Student: How can a small protein grip a site where greasy side chains lie among charged glutamates and lysines? I have a 63-residue minibinder aimed at 3-hydroxybutyryl-CoA dehydrogenase from Gammaproteobacteria, possibly just one domain of it.

The target: MAESNAAIQSAAIIGAGTMGRGIAYLFAQKGIRTVLYNRNGNTLNQAREYIAQDLNKKVEQGKIALQDKGAVLANLMFTSVFEAIADSELVIETIAEQEQTKLEVLAAIAAVVKPEHADRHQYLLTVA

The starting binder: EESIYIYMKRPSPEAFLFILIILVEKYVEKLRESEDSEEARKAAEQVKKIRRQVREEERKFLQ

Backbone model:
Amino acid sequence: MAESNAAIQSAAIIGAGTMGRGIAYLFAQKGIRTVLYNRNGNTLNQAREYIAQDLNKKVEQGKIALQDKGAVLANLMFTSVFEAIADSELVIETIAEQEQTKLEVLAAIAAVVKPEHADRHQYLLTVA
Amino acid sequence: EESIYIYMKRPSPEAFLFILIILVEKYVEKLRESEDSEEARKAAEQVKKIRRQVREEERKFLQ
Repeated sequence: MAESNAAIQSAAIIGAGTMGRGIAYLFAQKGIRTVLYNRNGNTLNQAREYIAQDLNKKVEQGKIALQDKGAVLANLMFTSVFEAIADSELVIETIAEQEQTKLEVLAAIAAVVKPEHADRHQYLLTVA
Repeated sequence: EESIYIYMKRPSPEAFLFILIILVEKYVEKLRESEDSEEARKAAEQVKKIRRQVREEERKFLQ
């Protein structure tokens, strides 16, 4: 509800599968401008539909106002254009853990998102 | 199986802690929705793992 301006105002999520769309949805609900990127447009459409349907359900249940739904959707950009991540403060990659694929994605992120700090922080979280 | 790679344009312990809390919320929701005891067990282990990391990051703020 109230915006958090403490740490993050913009983010990009790479991968629109179940994990990525869930993270993007939570970020948007917290007021963070969020780019949800996926190479496959069908996967993006599924993510968009999932989020819209869940928001509609919450409006119907009286858990959020229709205005709140609009605000959440306004925080989301669904795209297959990788360069759209360029201005994001935070980039979260949710694709498969294969080492070669991750290195290629990291290089692509670095080519598009220039660090504002020479020593950037990178974290890896392994999920089961 | 799955991994999450986090790249921060500007390093921030507060931002990292915020991301960890979001991930806890995601896995708690996954645990709540699980219909399979193995799936629930894996989600619960992720919640515990991430909460441990949250405590470690919070400790850094106290120094």

Tutor: It must cover the greasy surface without stranding charges away from water. Every structure and effect here comes from prediction, with no binding measured. Each variant mutates the binder and is compared with the reference, the best design so far. The starting reference has no reliable placement on the target, so its contacts are unknown.

Student: Is binding gained or reduced with R10N/I19V, in a loop and the first helix?

Tutor: Neither; it's predicted to be about unchanged. Val19 rests on target Leu90, while Asn10 finds no steady partner. The reference stays.

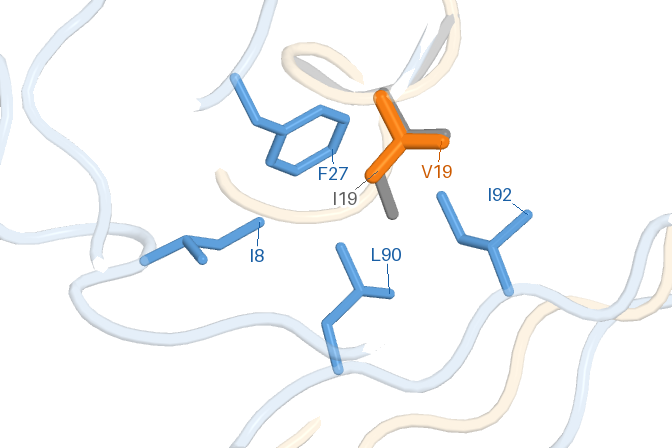
I19V near target Ile8, Phe27, Leu90 and Ile92, with the old side chain gray, the new orange and target residues blue. Each close-up shows one of several predicted models, with close polar atoms joined by dashes; a bond that most other predictions lack is treated as absent in the text.

Student: Does R10A/P11E, both in that loop, leave binding intact?

Tutor: No, it impairs predicted binding. The binder remains unplaced, so contacts can't explain why.

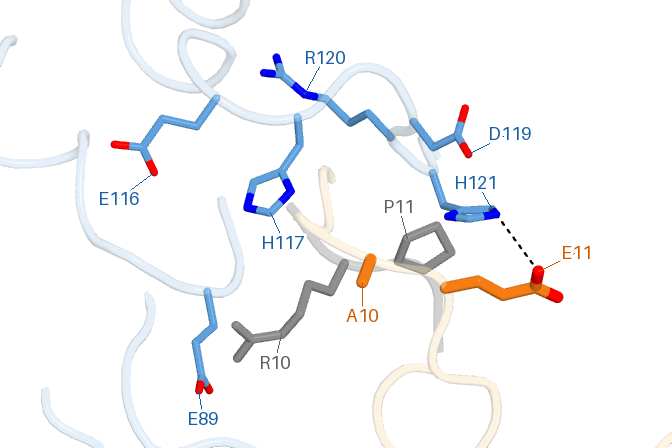
R10A/P11E near target Glu89, Glu116 and Arg120.

Student: Does Y7N/P11N/L23I, spanning strand, loop and first helix, reduce affinity?

Tutor: Yes, modelled affinity falls, again without a dependable pose to interpret.

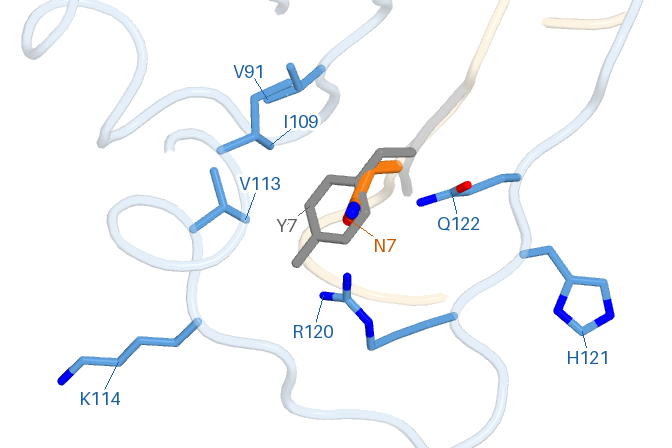
Y7N near target Val91, Ile109 and Val113.

Student: Is binding gained or lost with E2H/A15F, at the N-terminus and in the first helix?

Tutor: Lost somewhat, the prediction says. Neither new side chain can be located on the target with confidence.

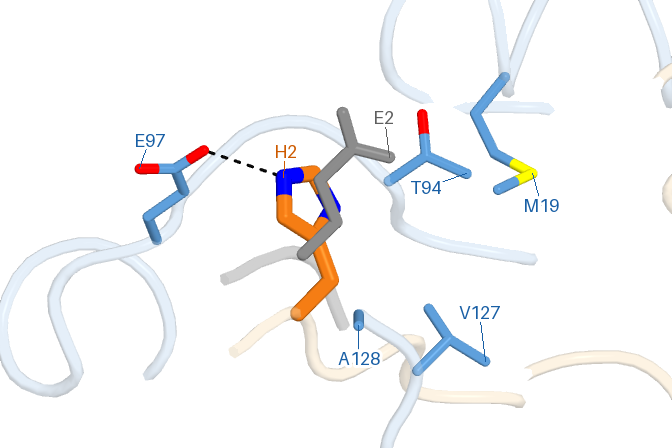
E2H near target Glu97, Val127 and Ala128.

Student: Does binding survive the loop mutations S3A/P11G?

Tutor: It is predicted to suffer. Glycine loosens a backbone that proline restrains, but without a pose that explanation is a guess.

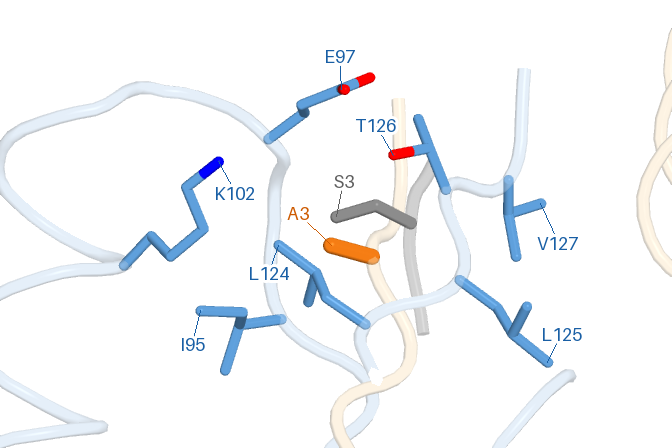
S3A near target Glu97, Thr126 and Val127.

Student: Does P11L/K26M, adding greasy groups to the loop and first helix, lower affinity?

Tutor: No, computed affinity stays about level, and the placement is still uncertain.

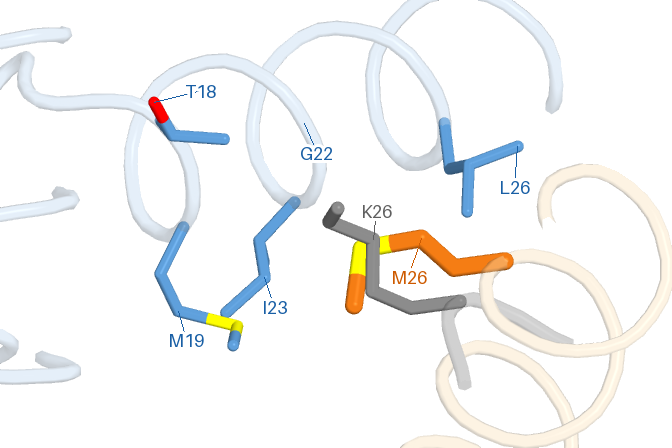
K26M near target Met19, Gly22 and Leu26.

Student: Is binding gained or reduced with Y5R, in the strand?

Tutor: Neither, by prediction. The binder is still unsettled, so we keep the starting design.

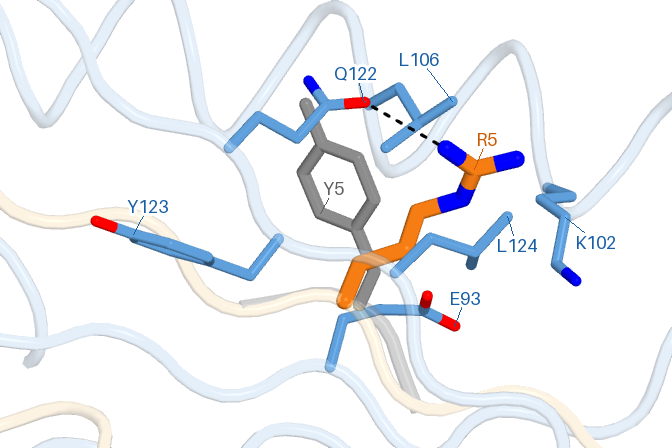
Y5R near target Glu93, Lys102 and Leu106.

Student: Does I19A/Q46K, one mutation in each helix, leave binding intact?

Tutor: Yes, and it greatly improves predicted binding, making this the reference. Ala19 sits against target Leu90, Lys46 grazes target Ala128, and the binder's strand pairs with the target's backbone. Perhaps alanine lets the helix nestle closer than isoleucine or valine does, but neither mutation appears alone.

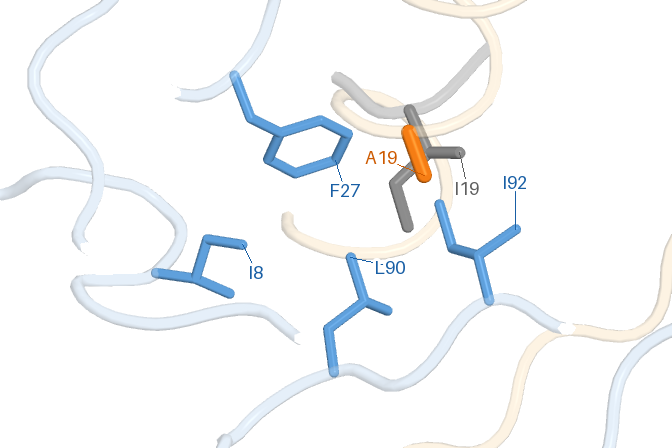
I19A near target Phe27, Leu90 and Ile92.

Student: Binder Tyr7 now lies on target Ile109, Ala110, Val113 and Tyr123, hydrogen-bonding to the backbones of Val91 and Val113. Binder Ala15 skims target Ala7 and Ile8. Does Y7M/A15Y reduce affinity?

Tutor: Yes, sharply in the model, and the reliable pose disappears. Methionine lacks tyrosine's ring and hydroxyl, while Tyr15 may crowd the interface. Either could be responsible.

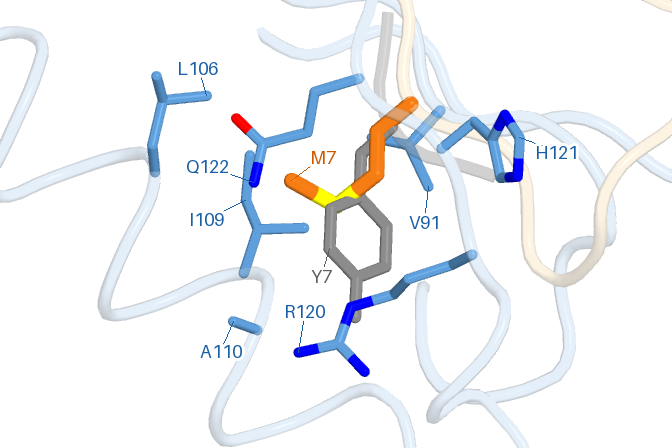
Y7M near target Val91, Ile109 and Ala110.

Student: Binder Tyr5 pairs with target Glu93 through the backbone, hydrogen-bonds to Glu99 and leans on Lys102, Leu106 and Leu124. Is binding gained or reduced with Y5R on this reference?

Tutor: Reduced, in the prediction. Arg5 keeps the pairing and forms a salt bridge with target Glu99, but loses Leu106 and sits near the positive Lys102. Binder residue 4 also loses its backbone bond to target Val127. In this setting, the salt bridge apparently can't cover those costs.

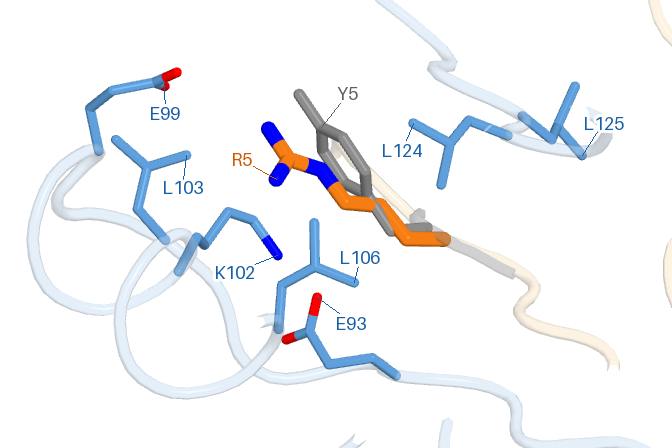
Y5R near target Glu99, Lys102 and Leu106.

Student: Binder Arg10 forms salt bridges with target Glu89 and Glu116, while binder Glu2 and Ala15 make only glancing contacts. Does E2P/R10N/A15K leave binding intact?

Tutor: No, predicted binding is badly impaired. Lys15 meets target Ile8, Pro2 brushes the target around Glu97, and Asn10 only skims Glu116 and Arg120. Losing the salt bridges plausibly contributes, though three things change together.

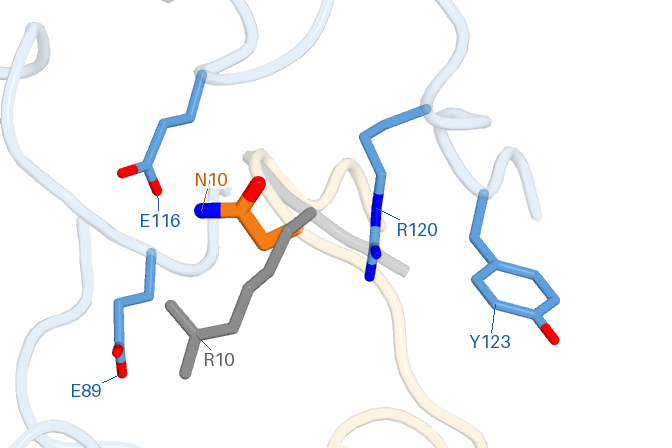
R10N near target Glu89, Glu116 and Arg120.

Student: Besides Tyr7 in its greasy patch, binder Lys26 lies along target Met19, Gly22 and Leu26, and binder Gln53 hydrogen-bonds to target Thr126's backbone. Does Y7E/K26L/Q53Y reduce affinity?

Tutor: Yes, the computed loss is large. Glu7 keeps its backbone bond to target Val91 but leaves the patch for Gln122. Binder Leu26 loses target Met19, and Tyr53 trades the hydrogen bond for contact with target Leu125. A carboxylate probably suits that patch poorly, but it can't take sole blame.

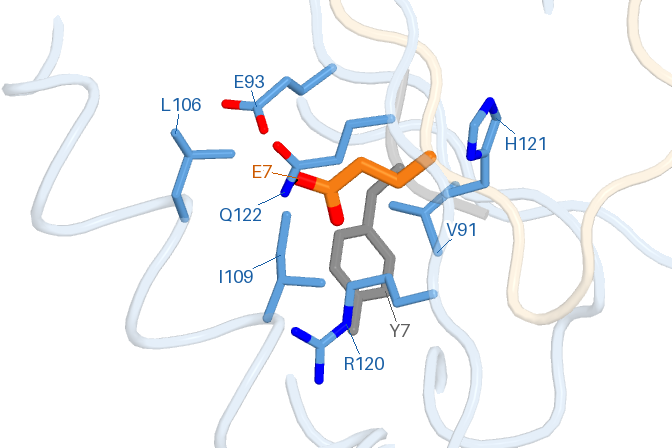
Y7E near target Val91, Leu106 and Ile109.

Student: Binder Phe18 nestles among target Ala7, Ile8, Phe27, Lys30 and Ile32. Binder Arg10 has its salt bridges, and binder Lys30 grazes target Met19. Is binding gained or reduced with R10H/F18V/K30R?

Tutor: Greatly reduced, by prediction. Val18 reaches only target Ile8, His10 loses both salt bridges, and Arg30 still just grazes Met19. An underfilled hollow and lost charge pairing are both likely costs.

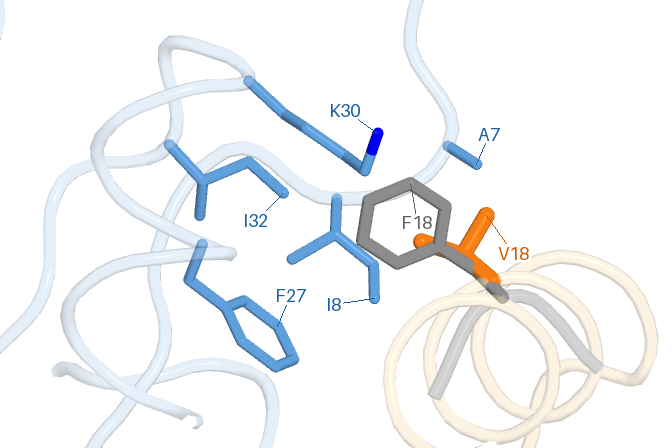
F18V near target Ile8, Phe27 and Ile32.

Student: Binder Tyr5 hydrogen-bonds to target Glu99, and binder Tyr27 rests on target Met19. Does Y5F/Y27D leave binding intact?

Tutor: No, modelled binding drops steeply and the pose becomes unreliable. Phe5 lacks the hydroxyl, and Asp27 puts a charge where a ring met methionine. Their effects can't be separated.

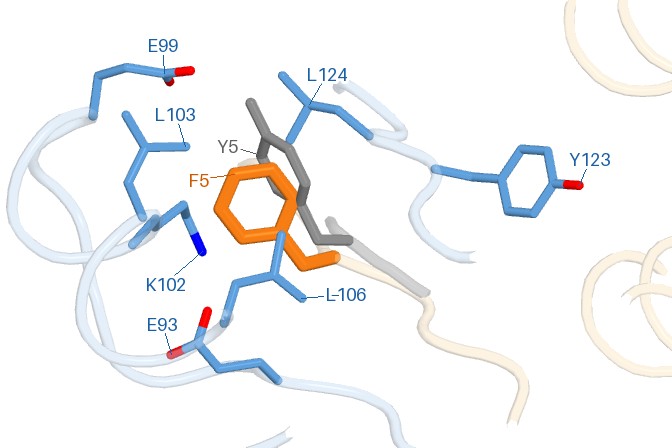
Y5F near target Glu99, Lys102 and Leu106.

Student: Binder Met8 presses on target Leu90 and Leu125 and pairs with Tyr123's backbone. Binder Glu14 hardly reaches target Ala7. Does M8S/E14M reduce affinity?

Tutor: Yes, a large loss is predicted, with no trustworthy pose. Serine is probably too small and polar to cover those leucines, though Met14 may contribute.

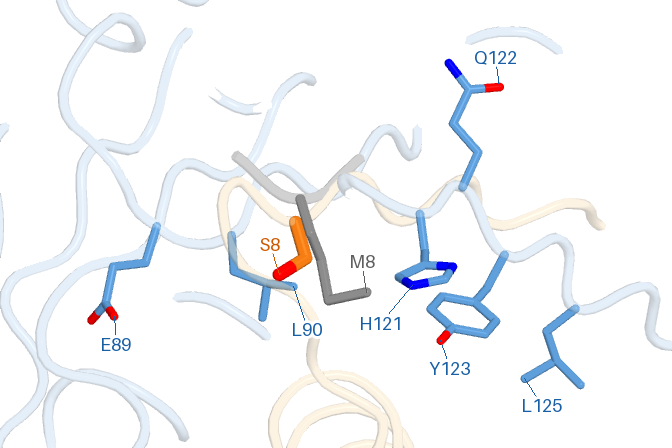
M8S near target Leu90, Tyr123 and Leu125.

Student: Binder Ile4 rests on target Val127 and bonds to its backbone, Tyr5 has the contacts we discussed, and binder Glu29 skims target Leu26. Is binding gained or reduced with I4P/Y5R/E29I?

Tutor: Gained, in the prediction, so this becomes the reference. Pro4 gives up the backbone bond and lightly touches target Met19, Ile23 and their neighbours. Arg5 forms a salt bridge with target Glu93, still near Lys102. Ile29 settles on target Leu26, and binder Lys26 reaches target Ile23. Since Y5R alone hurts the previous reference, its companions may outweigh it or change its setting.

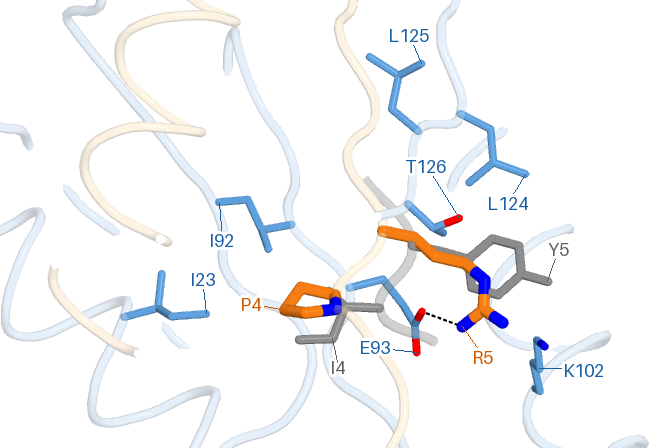
I4P/Y5R near target Ile92, Glu93 and Lys102.

Student: Binder Lys26 now lies across target Met19, Gly22, Ile23 and Leu26. Does K26Y leave binding intact?

Tutor: Yes, and it improves predicted binding, giving a new reference. Tyr26 covers target Met19, Gly22 and Ile23, though not Leu26, and binder Ser3 gains a hydrogen bond to target Ala128's backbone. A broad ring probably suits the flat spot at glycine. Greasiness alone may not suffice, since the methionine and leucine variants, which carry other mutations, show no gain.

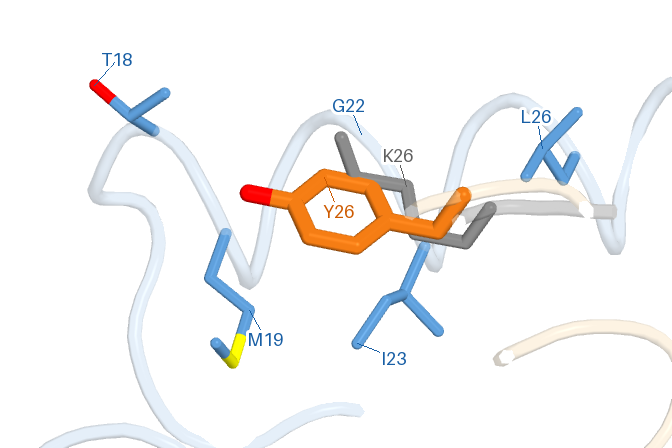
K26Y near target Met19, Gly22 and Ile23.

Student: Binder Arg10 pairs with target Glu116, Phe18 fills its hollow by target Phe27, and Tyr26 covers that helix face. Does R10N/F18I/Y26H reduce affinity?

Tutor: Yes, expected affinity falls, so the reference stays. Asn10 has no steady partner, Ile18 touches only target Ala7 and Ile8, and His26 loses target Gly22. Each loss could contribute.

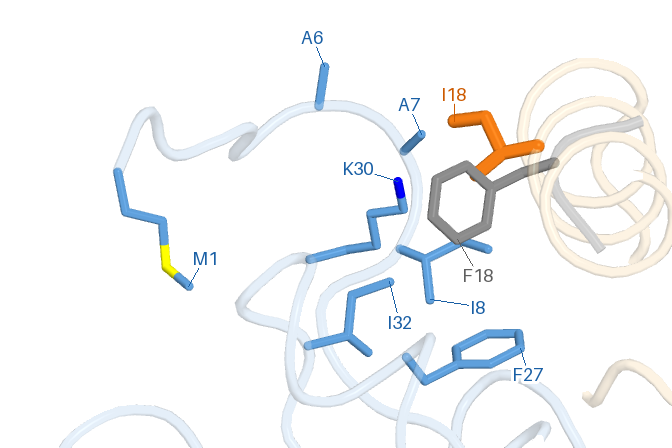
F18I near target Ile8, Phe27 and Ile32.

Student: Which design comes out best overall?

Tutor: The one carrying I4P/Y5R/I19A/K26Y/E29I/Q46K. It has a confident interface and is predicted to bind far better than the start.

Its sequence: EESPRIYMKRPSPEAFLFALIILVEYYVIKLRESEDSEEARKAAEKVKKIRRQVREEERKFLQ

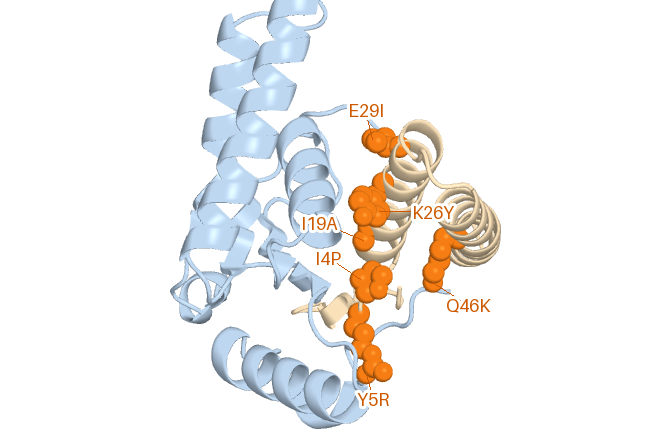
The final complex, with the target pale blue, the binder pale orange and side chains that differ from the start as orange spheres.

Student: So what does this target want from a binder?

Tutor: The predictions favor a strand whose backbone pairs on both sides: binder residues 5, 7 and 9 with target Glu93, Val91 and Glu89, and binder residues 6 and 8 with target Leu125 and Tyr123. Along it, they favor tyrosine at 7 against target Ile109 and Val113, and a sizeable nonpolar side chain at 8 over target Leu90 and Leu125.

In the binder's first helix, they favor a large ring at 18 beside target Phe27, a small residue at 19 against Leu90, and tyrosine at 26 over Gly22. At the edges, binder Arg10 meets target Glu116, while binder Ser3, Lys46 and Gln53 hydrogen-bond to the target's C-terminal backbone.

They argue against shrinking binder residues 8 or 18, putting charge at 7 or 27, or giving up Arg10, though these warnings all come from combined mutations. Nor do they reward every new salt bridge: Arg5 reaches target Glu99 in the final design, but sits beside Lys102 and is part of a gain only alongside other mutations.